An antibody Fv against Saprospiraceae CutA

The surface that this antibody covered on CutA, a divalent-cation tolerance protein from Saprospiraceae, ran from a helical patch, across neighbouring loops, to strands bearing a tyrosine and a tryptophan. All structures and outcomes here were predicted by a model, and none was tested experimentally.

Target sequence: MKNKIILFYVPCDLKKTAQNLAKKTLHAKLAACAQIFPVQSLYLWDNKVTDTSEFVLILKTLKSKVKPLKKLLESIHPYETPAILTTVMDVNKAYYQWMMESLESE

Starting Fv: VH: QVQLVESGGGLVQPGRSLRLSCAASGFELSFKNMHWVRQVPGKGLEWVSGIERNEGIKVYADFVKGRFTIARDNAKNSLFLQMNSLRAEDTALYYCAKENMLLPGEFTFIGVWGQGTTVTVSS VL: AIQMTQSPSSLSASVGDRVTITCRTSQTISSTFNWYQQKPGKAPKLLIYDISNLYSGVPSRFSGSGYGTDFTLTISSLQPEDFATYFCQQQDGLSLAFGQGTKVEIK

This is the structural model for those sequences.
Amino acid sequence: MKNKIILFYVPCDLKKTAQNLAKKTLHAKLAACAQIFPVQSLYLWDNKVTDTSEFVLILKTLKSKVKPLKKLLESIHPYETPAILTTVMDVNKAYYQWMMESLESE
Amino acid sequence: QVQLVESGGGLVQPGRSLRLSCAASGFELSFKNMHWVRQVPGKGLEWVSGIERNEGIKVYADFVKGRFTIARDNAKNSLFLQMNSLRAEDTALYYCAKENMLLPGEFTFIGVWGQGTTVTVSS
Amino acid sequence: AIQMTQSPSSLSASVGDRVTITCRTSQTISSTFNWYQQKPGKAPKLLIYDISNLYSGVPSRFSGSGYGTDFTLTISSLQPEDFATYFCQQQDGLSLAFGQGTKVEIK
């Protein structure tokens, strides 16, 4: 039995956007923890390199929460096509146990 | 699917009040910029009011002059326009409108419109 | 608020014609500029966002351009389904403004 969690990586347009999404997902018990940091985003749009500021929302959750968390994020994210990236992470046992208690005690 | 349905229009005398409602489905309304836009018969589109997604800041067109109030009810997933001191020139088809934002939030437009509700102010 | 003036107010053209609609603003635009199509009895639909970008599902015969205070919507080969009224729209923060519209009629 491995202690594995799912990390979500969700770019947002504003710090306030990321904060509001974080609060909604935490209150819904779909994520146990949120972190927000500023980034510089570069990408091609209409064959031009666009350079802009964004804020990344990191959410930590369990495998069982992935589908409902994606659905919620798609319904509340201001972008028409938000990037919602996920990866599996190994985690220390004590933190995994804390997440289980936080998300599945209901 | 994303949908907006307006209601509450009707025939009303000048000086009276009317409250428009807009029920949203397929998204959480409080997380989107929302607008009221009207179309006077035989004329173009006219923006009335908007409410901002993050802090709920409300803005109004100059012709409103404190007569209209935009509001939302998150529990009902609904947008409202309280219209007071109605005038004949307020006669129009009123649309509820959802703002869309393309990545990364620099390209905004009205992507979803309701079918509208008609307000007729007859003196 | 920015004043937006479309030209012409109406036009008639034949299927296959190239149609050009202009929108002039009272000030240089530093914010979002869009084009919408509205057919009789229907709500407006987005055609072009941010001056020149085609929205998903919009035929490639539509194009937008502009700079400063002058903006243009072009239909390269008019089709029967393009009979509609076209609106330019500016957005500055939460505030919107629309042009008065251009009605396109098919001969």
């Amino acid at each position: 039995m491995k202690n594995k969690i799912i990390l979500f990586y969700v770019p947002c347009d504003l710090k306030k956007t990321a904060q509001n999404l974080a609060k909604k997902t935490l209150h819904a018990k779909l994520a146990a923890c949120a972190q927000i940091f500023p980034v510089q985003s570069l990408y091609l749009w209409d064959n031009k390199v666009t350079d802009t500021s964004e804020f990344v929302l990191i959410l930590k959750t369990l495998k069982s929460k992935v589908k409902p968390l994606k659905k919620l994020l798609e319904s509340i994210h201001p972008y028409e096509t938000p990037a919602i990236l996920t990866t599996v992470m190994d985690v220390n046992k004590a933190y995994y146990q804390w997440m289980m208690e936080s998300l599945e005690s209901e | 699917q994303v949908q907006l349905v307006e209601s509450g229009g009707g025939l009303v005398q000048p000086g009276r009040s009317l409250r428009l409602s807009c029920a949203a489905s397929g998204f959480e309304l409080s997380f989107k910029n929302m607008h009221w836009v009207r179309q006077v018969p035989g004329k173009g589109l006219e923006w009335v009011s908007g409410i901002e997604r993050n802090e709920g800041i409300k803005v109004y067109a100059d012709f409103v002059k404190g007569r209209f109030t935009i509001a939302r009810d998150n529990a009902k997933n609904s947008l409202f326009l309280q219209m007071n001191s109605l005038r004949a020139e307020d006669t129009a088809l009123y649309y509820c409108a959802k703002e869309n934002m393309l990545l990364p939030g620099e390209f905004t437009f009205i992507g979803v419109w309701g079918q509208g509700t008609t307000v007729t102010v007859s003196s | 608020a920015i004043q937006m003036t479309q030209s012409p107010s109406s036009l008639s053209a034949s299927v296959g014609d190239r149609v050009t609609i202009t929108c002039r603003t009272s000030q240089t635009i530093s914010s979002t500029f869009n084009w919408y199509q509205q057919k009789p009895g229907k709500a407006p639909k987005l055609l072009i966002y941010d001056i020149s970008n085609l929205y998903s599902g919009v035929p490639s015969r539509f194009s937008g351009s502009g700079y400063g205070t002058d903006f243009t919507l072009t239909i390269s080969s008019l089709q029967p389904e393009d009979f509609a009224t076209y609106f330019c729209q500016q957005q500055d923060g939460l505030s919107l403004a629309f042009g008065q519209g251009t009605k396109v009629e098919i001969k």

Binder residues carry H: for the heavy chain or L: for the light chain, and target residues have no prefix. Numbering is sequential along each chain and follows no antibody scheme.

At the start, CDR-H1 lay against N20, L21, K24 and I76, while CDR-H2 met D13, K16 and T17. CDR-H3 stretched from Y79 and E80 to Y43 and W45, and the light chain also reached W45 and E80. A script chose the edits. Each mutant was built on and compared with the reference, meaning the best design up to that point.

On this prediction, H:K32F/H:E106R made binding stronger. In CDR-H1, the lysine had hydrogen-bonded to the backbone of H77, whereas the phenylalanine lay along S75, I76, H77 and P78. In CDR-H3, H:R106 bonded to the S53 backbone, replacing the glutamate's bond to T52. H:N54 lost its hydrogen bonds to T17 and N20. Covering the nonpolar I76 and P78 with a ring plausibly helped, although neither edit was tested alone. This mutant became the reference.

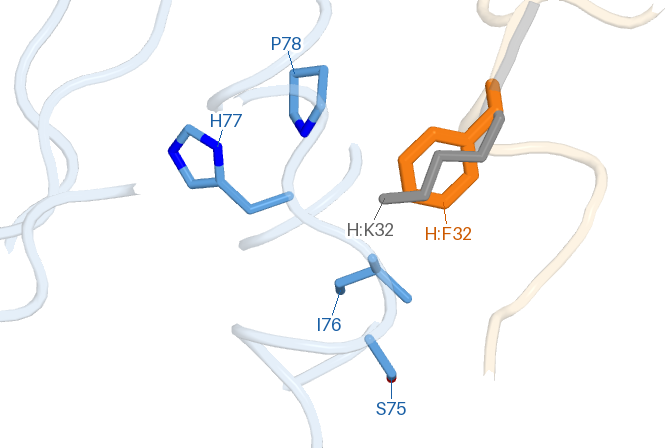
H:K32F beside S75, I76, H77 and P78, with the old side chain gray, the new one orange and the target's residues blue. Here and below, any dashes link polar atoms that lie close in one sampled model; the text counts only contacts that most of the models share.

As for H:L103I/H:F107I, the mutant was predicted to bind about as well as the reference. Both CDR-H3 isoleucines kept the existing partners, Y79 for H:I103 and W45 for H:I107, and H:I103 added a backbone hydrogen bond to Y43. These aromatic residues seemed to accept more than one hydrophobic shape. The reference stayed as it was.

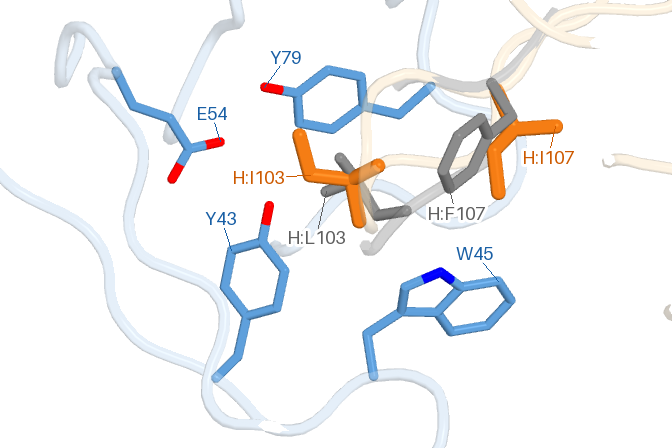
H:L103I/H:F107I with Y43, W45, E54 and Y79.

The H:F31V/L:Y49K form was predicted to grip the target far less tightly. H:F31 had nestled among N20, L21, K24 and I76, and the framework residue L:Y49 had rested on W45. The model could not place the mutant reliably, so its contacts were unknown. Losing either ring could have removed important packing, and both edits were dropped.

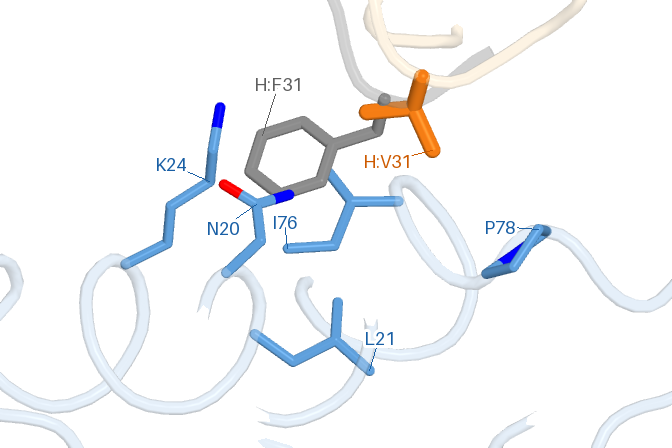
H:F31V with N20, L21, K24, I76 and P78.

From what the model said, H:P104R/L:N53H/L:Y55F likely enhanced binding. The CDR-H3 proline had touched Y43 and W45, while the arginine extended across Y43, T52, E54 and Y79 and formed a salt bridge with E54. A long, positive side chain seemed suited to aromatic rings lying beside an acid. In CDR-L2, L:H53 stayed on W45, and L:F55, lacking the hydroxyl, lost the hydrogen bond to E80, which H:N100 now bonded instead. All three edits were carried forward, their separate shares unresolved.

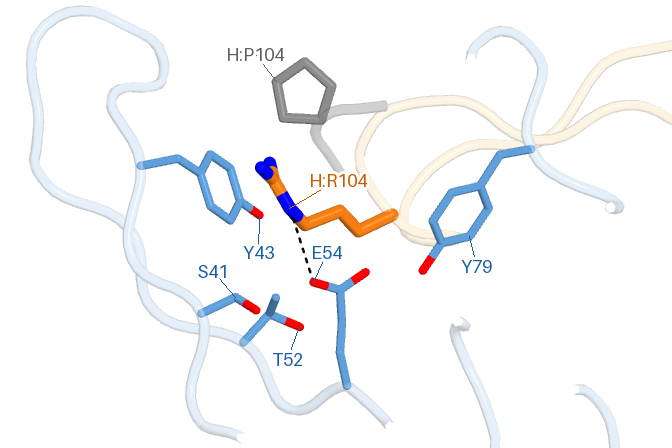
H:P104R among Y43, T52, E54 and Y79, with the old binder laid onto the new pose.

H:R104P amounted to a predicted downgrade to binding. The restored proline only grazed Y43, giving up the E54 salt bridge and the packing on T52 and Y79. Because the light-chain edits stayed in place, this reversal isolated the arginine's advantage, probably one of reach and charge. The reference kept H:R104.

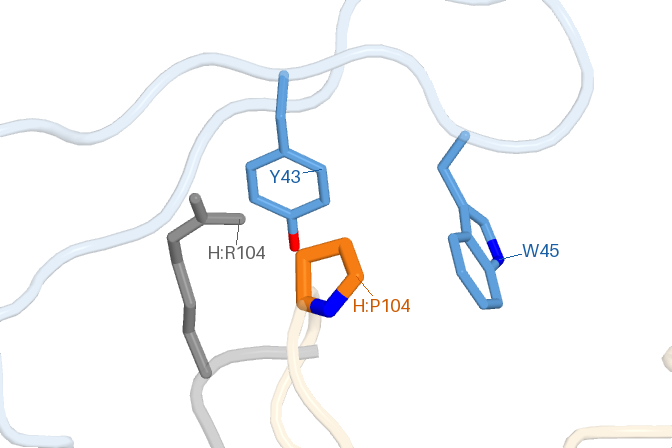
H:R104P near Y43 and W45, with the old binder laid onto the new pose.

On this prediction, H:L103V/H:G105A made binding weaker. The leucine had lain against Y43 and W45, but the shorter valine found no lasting contact. The alanine gained packing on D13 and a backbone hydrogen bond to Y79, which the glycine had only brushed, while H:M101 lost its hold on P78. Either reduced reach or a shifted loop could have been responsible. Neither edit was kept.

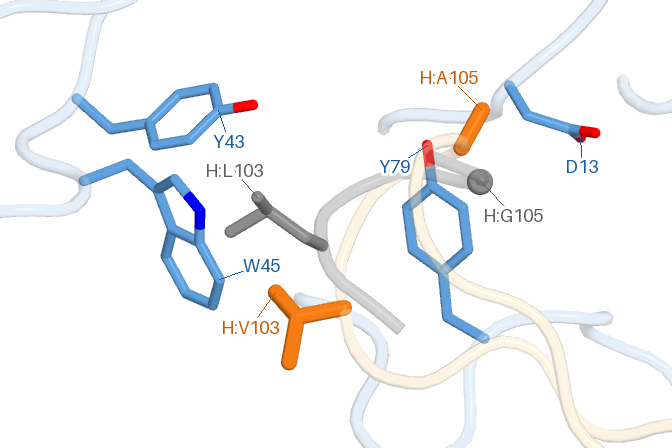
H:L103V/H:G105A with D13, Y43, W45 and Y79.

With H:N100L/H:R106P, the Fv was predicted to bind far more loosely. The leucine gave up the asparagine's hydrogen bond to E80 and scarcely reached P78. H:R106 had only skimmed Y43, W45 and T50, so the proline's lack of contact explained little. Proline restricts the backbone and may have distorted CDR-H3, since H:L103 also left Y43 and H:R104 left T52. The pair was discarded.

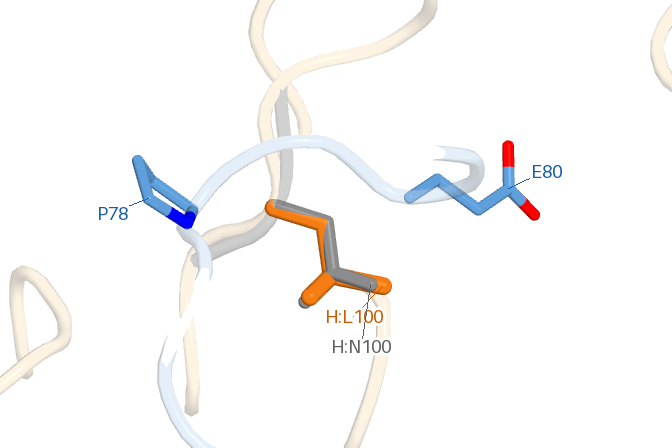
H:N100L beside P78 and E80.

The H:F31V/H:L102H form gripped the target far less tightly in the model and was set aside. No dependable pose emerged to compare with the old packing of H:F31 on the helices and H:L102 on E80. Both mutants containing H:F31V had now fared badly, suggesting that valine was too small for the site, although each carried a second edit.

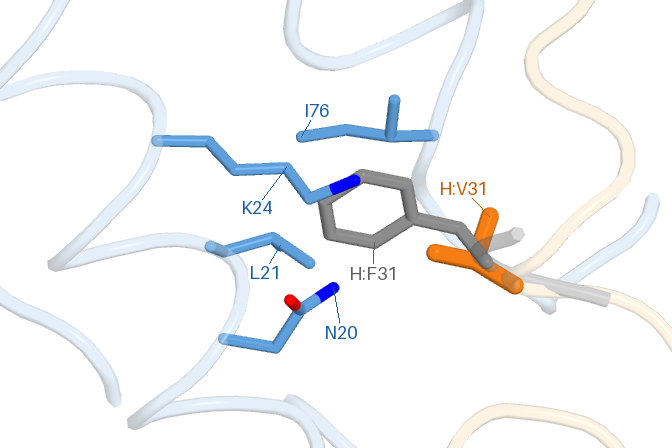
H:F31V with N20, L21, K24 and I76.

According to the model, H:F31H/H:R53N/H:N54Q likely diminished binding greatly. Histidine retained N20 and I76 but lost L21 and K24, as might be expected of a smaller, more polar ring. In CDR-H2, H:N53 replaced none of the arginine's contacts: a salt bridge with D13, a hydrogen bond to T17 and packing on P78. H:Q54 touched N20 without the earlier hydrogen bond or K16 contact. The cost could not be assigned to one edit, and none was retained.

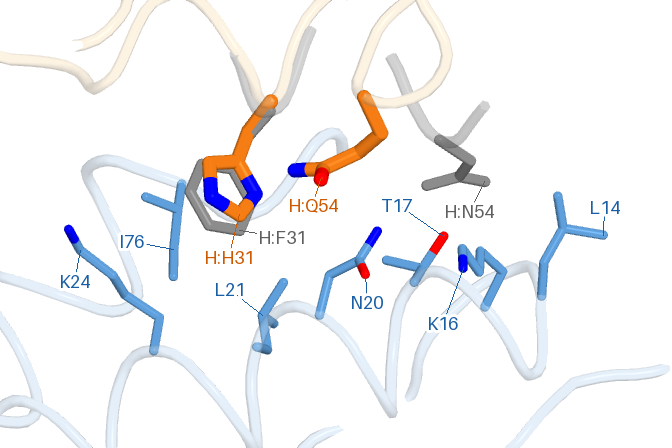
H:F31H/H:N54Q with K16, T17, N20, L21, K24 and I76.

H:E28Q came out as a roughly neutral edit for predicted binding. This CDR-H1 residue traded its salt bridge with K24 for a hydrogen bond, keeping its backbone bond to S75 and its packing on I76. The charge therefore seemed dispensable. The reference kept the glutamate.

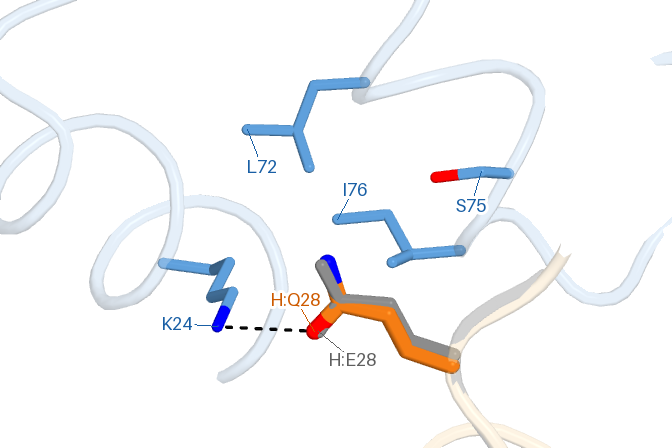
H:E28Q with K24, L72, S75 and I76.

On this prediction, H:M101I/H:R104P made binding weaker. Isoleucine preserved the methionine's backbone hydrogen bonds with P78 and E80 but no longer reached D13. Proline sat on Y43 and W45 without the E54 salt bridge, and H:L103 lost both of those rings. H:R104P had already been unfavorable alone, so little could be concluded about H:M101I. Both edits were dropped.

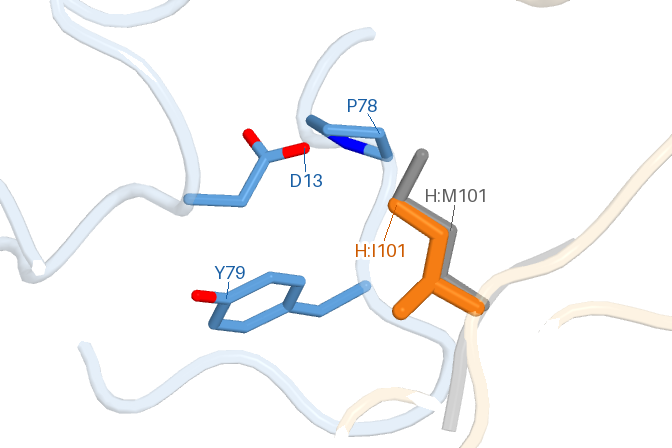
H:M101I beside D13, P78 and Y79.

With H:N54F, the Fv was predicted to bind more tightly. The CDR-H2 asparagine had touched K16 and hydrogen-bonded to N20, whereas the phenylalanine spread over K16, T17 and N20. Next door, H:E55 gained a salt bridge with K16. Even polar helix residues offer carbon atoms for a ring to cover, and this packing, with the new ion pair, apparently outweighed the lost bond. This mutant became the reference.

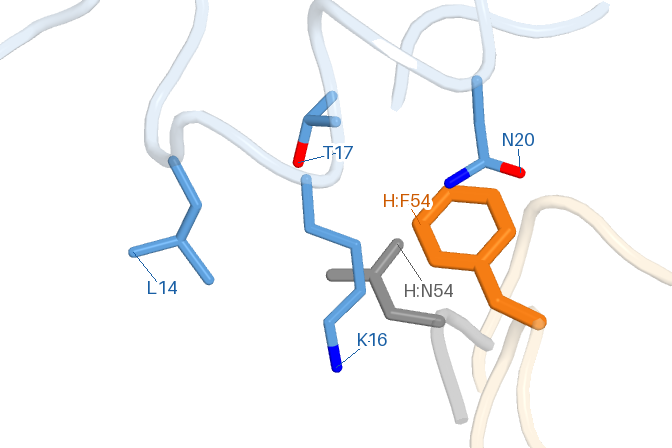
H:N54F with L14, K16, T17 and N20.

The H:R53Q/H:L103P form was computed to grip the target far less tightly. Glutamine made only glancing contact with L14, K16 and T17, losing the D13 salt bridge and the T17 hydrogen bond. Proline touched Y79 in place of the leucine's Y43 and W45. Lost charge pairing and a constrained CDR-H3 were both plausible causes, and the reference was unchanged.

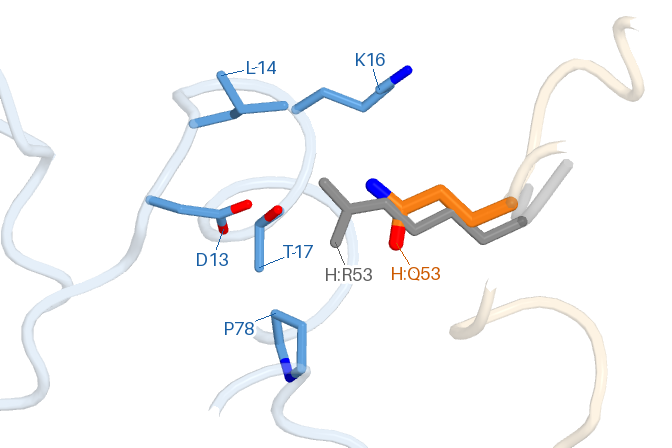
H:R53Q with D13, L14, K16, T17 and P78.

From what the model said, H:E52D/H:N100L likely enhanced binding. Neither H:E52 nor H:D52, in CDR-H2, held any steady contact with the target, and H:L100 lay against E80 where the asparagine had hydrogen-bonded. H:R53 gained packing on P78, and H:F54 exchanged T17 and N20 for L14. These contacts did not clearly explain the gain. The result did suggest that the earlier loss with H:N100L/H:R106P owed more to the proline, though the backgrounds differed. Both edits entered the reference.

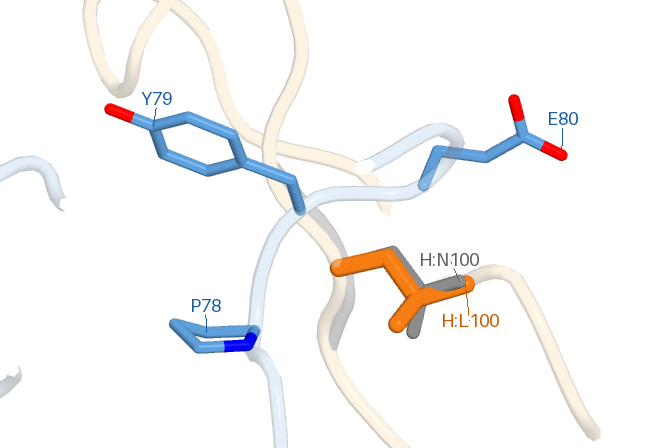
H:N100L beside P78, Y79 and E80.

H:L102F amounted to a roughly neutral edit for predicted binding. The leucine had rested on E80, which the phenylalanine only brushed. Elsewhere, H:R106 and L:Y49 gained contacts with W45, while H:L103 left Y43 and L:F55 left E80. The changes may have cancelled out, and the edit was not adopted.

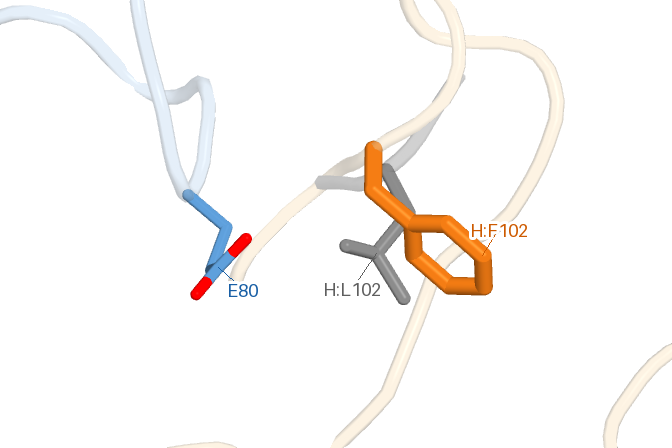
H:L102F beside E80.

On this prediction, H:E55M/H:R104P/H:G105I made binding much weaker. Methionine lost the salt bridge with K16 and found no other partner. Proline touched Y43 and W45 but lost the E54 salt bridge and the backbone bond to Y79. Isoleucine, replacing a glycine near D13 and Y79, settled on W45 as H:L103 came away from Y43 and W45. Lost ion pairs and a crowded loop may both have contributed. The edits were discarded.

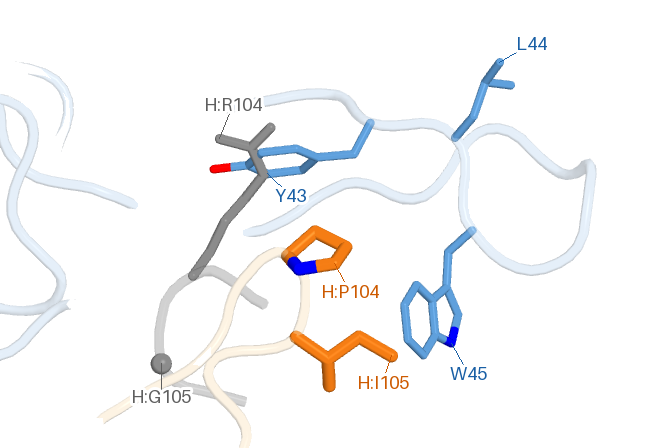
H:R104P/H:G105I near Y43, L44 and W45, with the old binder laid onto the new pose.

The H:F54H/H:R104P form was predicted to grip the target far less tightly and was not kept. Histidine still met L14 and K16 and added T17, while proline retained Y43 and T52 but lost E54 and Y79. H:M101, H:L102 and H:L103 also lost packing. The fall exceeded that seen earlier for H:R104P alone, hinting that the more polar ring was a poorer fit, although its contacts did not show why.

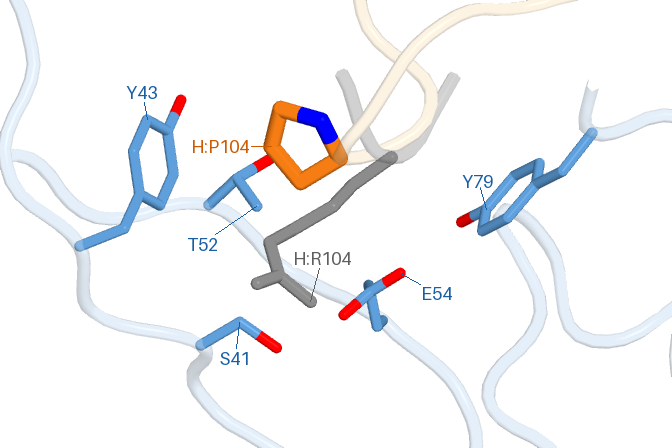
H:R104P with S41, Y43, T52, E54 and Y79.

According to the model, H:R104P alone likely diminished binding on this reference too. Proline touched Y43, T52 and E54 as the arginine had, but made neither the salt bridge nor the backbone bond to Y79, which H:G105 now bonded instead. Merely touching the same residues was apparently not enough, and the arginine stayed.

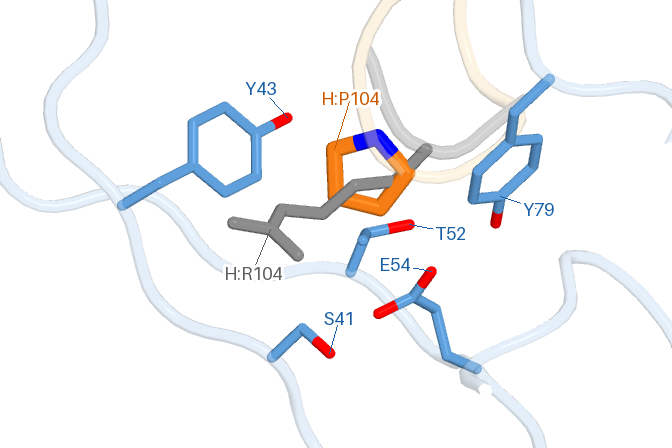
H:R104P among S41, Y43, T52, E54 and Y79.

The best design overall was the reference carrying H:K32F/H:E52D/H:N54F/H:N100L/H:P104R/H:E106R/L:N53H/L:Y55F. It was predicted to bind far better than the starting Fv, with a confidently modelled interface.

Final Fv: VH: QVQLVESGGGLVQPGRSLRLSCAASGFELSFFNMHWVRQVPGKGLEWVSGIDRFEGIKVYADFVKGRFTIARDNAKNSLFLQMNSLRAEDTALYYCAKELMLLRGRFTFIGVWGQGTTVTVSS VL: AIQMTQSPSSLSASVGDRVTITCRTSQTISSTFNWYQQKPGKAPKLLIYDISHLFSGVPSRFSGSGYGTDFTLTISSLQPEDFATYFCQQQDGLSLAFGQGTKVEIK

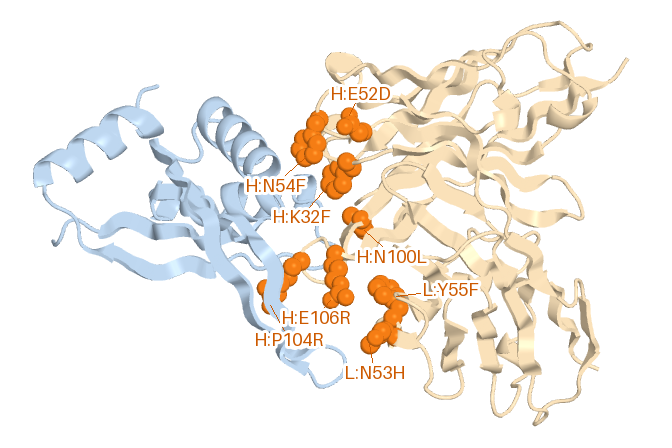
The whole final complex, with the target pale blue, the binder pale orange and the side chains that differ from the start as orange spheres.

Taken together, the predictions favored aromatic rings over CutA's helices and complementary charges at D13, K16 and E54. Single edits gave the clearest support to H:R104, which lay across Y43 and paired with E54, and to H:F54, beside L14 and K16. Combined edits pointed, less certainly, to H:F31 against L21 and I76, H:F32 along S75 to P78, H:R53 opposite D13 and H:E55 opposite K16. In CDR-H3, the favored design held H:M101 backbone to backbone with P78 and E80, and placed the hydrophobic H:L103 and H:F107 against the target's aromatic residues, where isoleucines also served. The light chain added cover over W45 and E80.

The predictions were largely indifferent to the charge of H:E28 and to extra bulk at H:L102. They most clearly disfavored proline in place of H:R104. With the caution that these edits never came alone, they also argued against a smaller or more polar residue at H:F31, a neutral one at H:R53, valine or proline at H:L103, a side chain at H:G105 and proline at H:R106.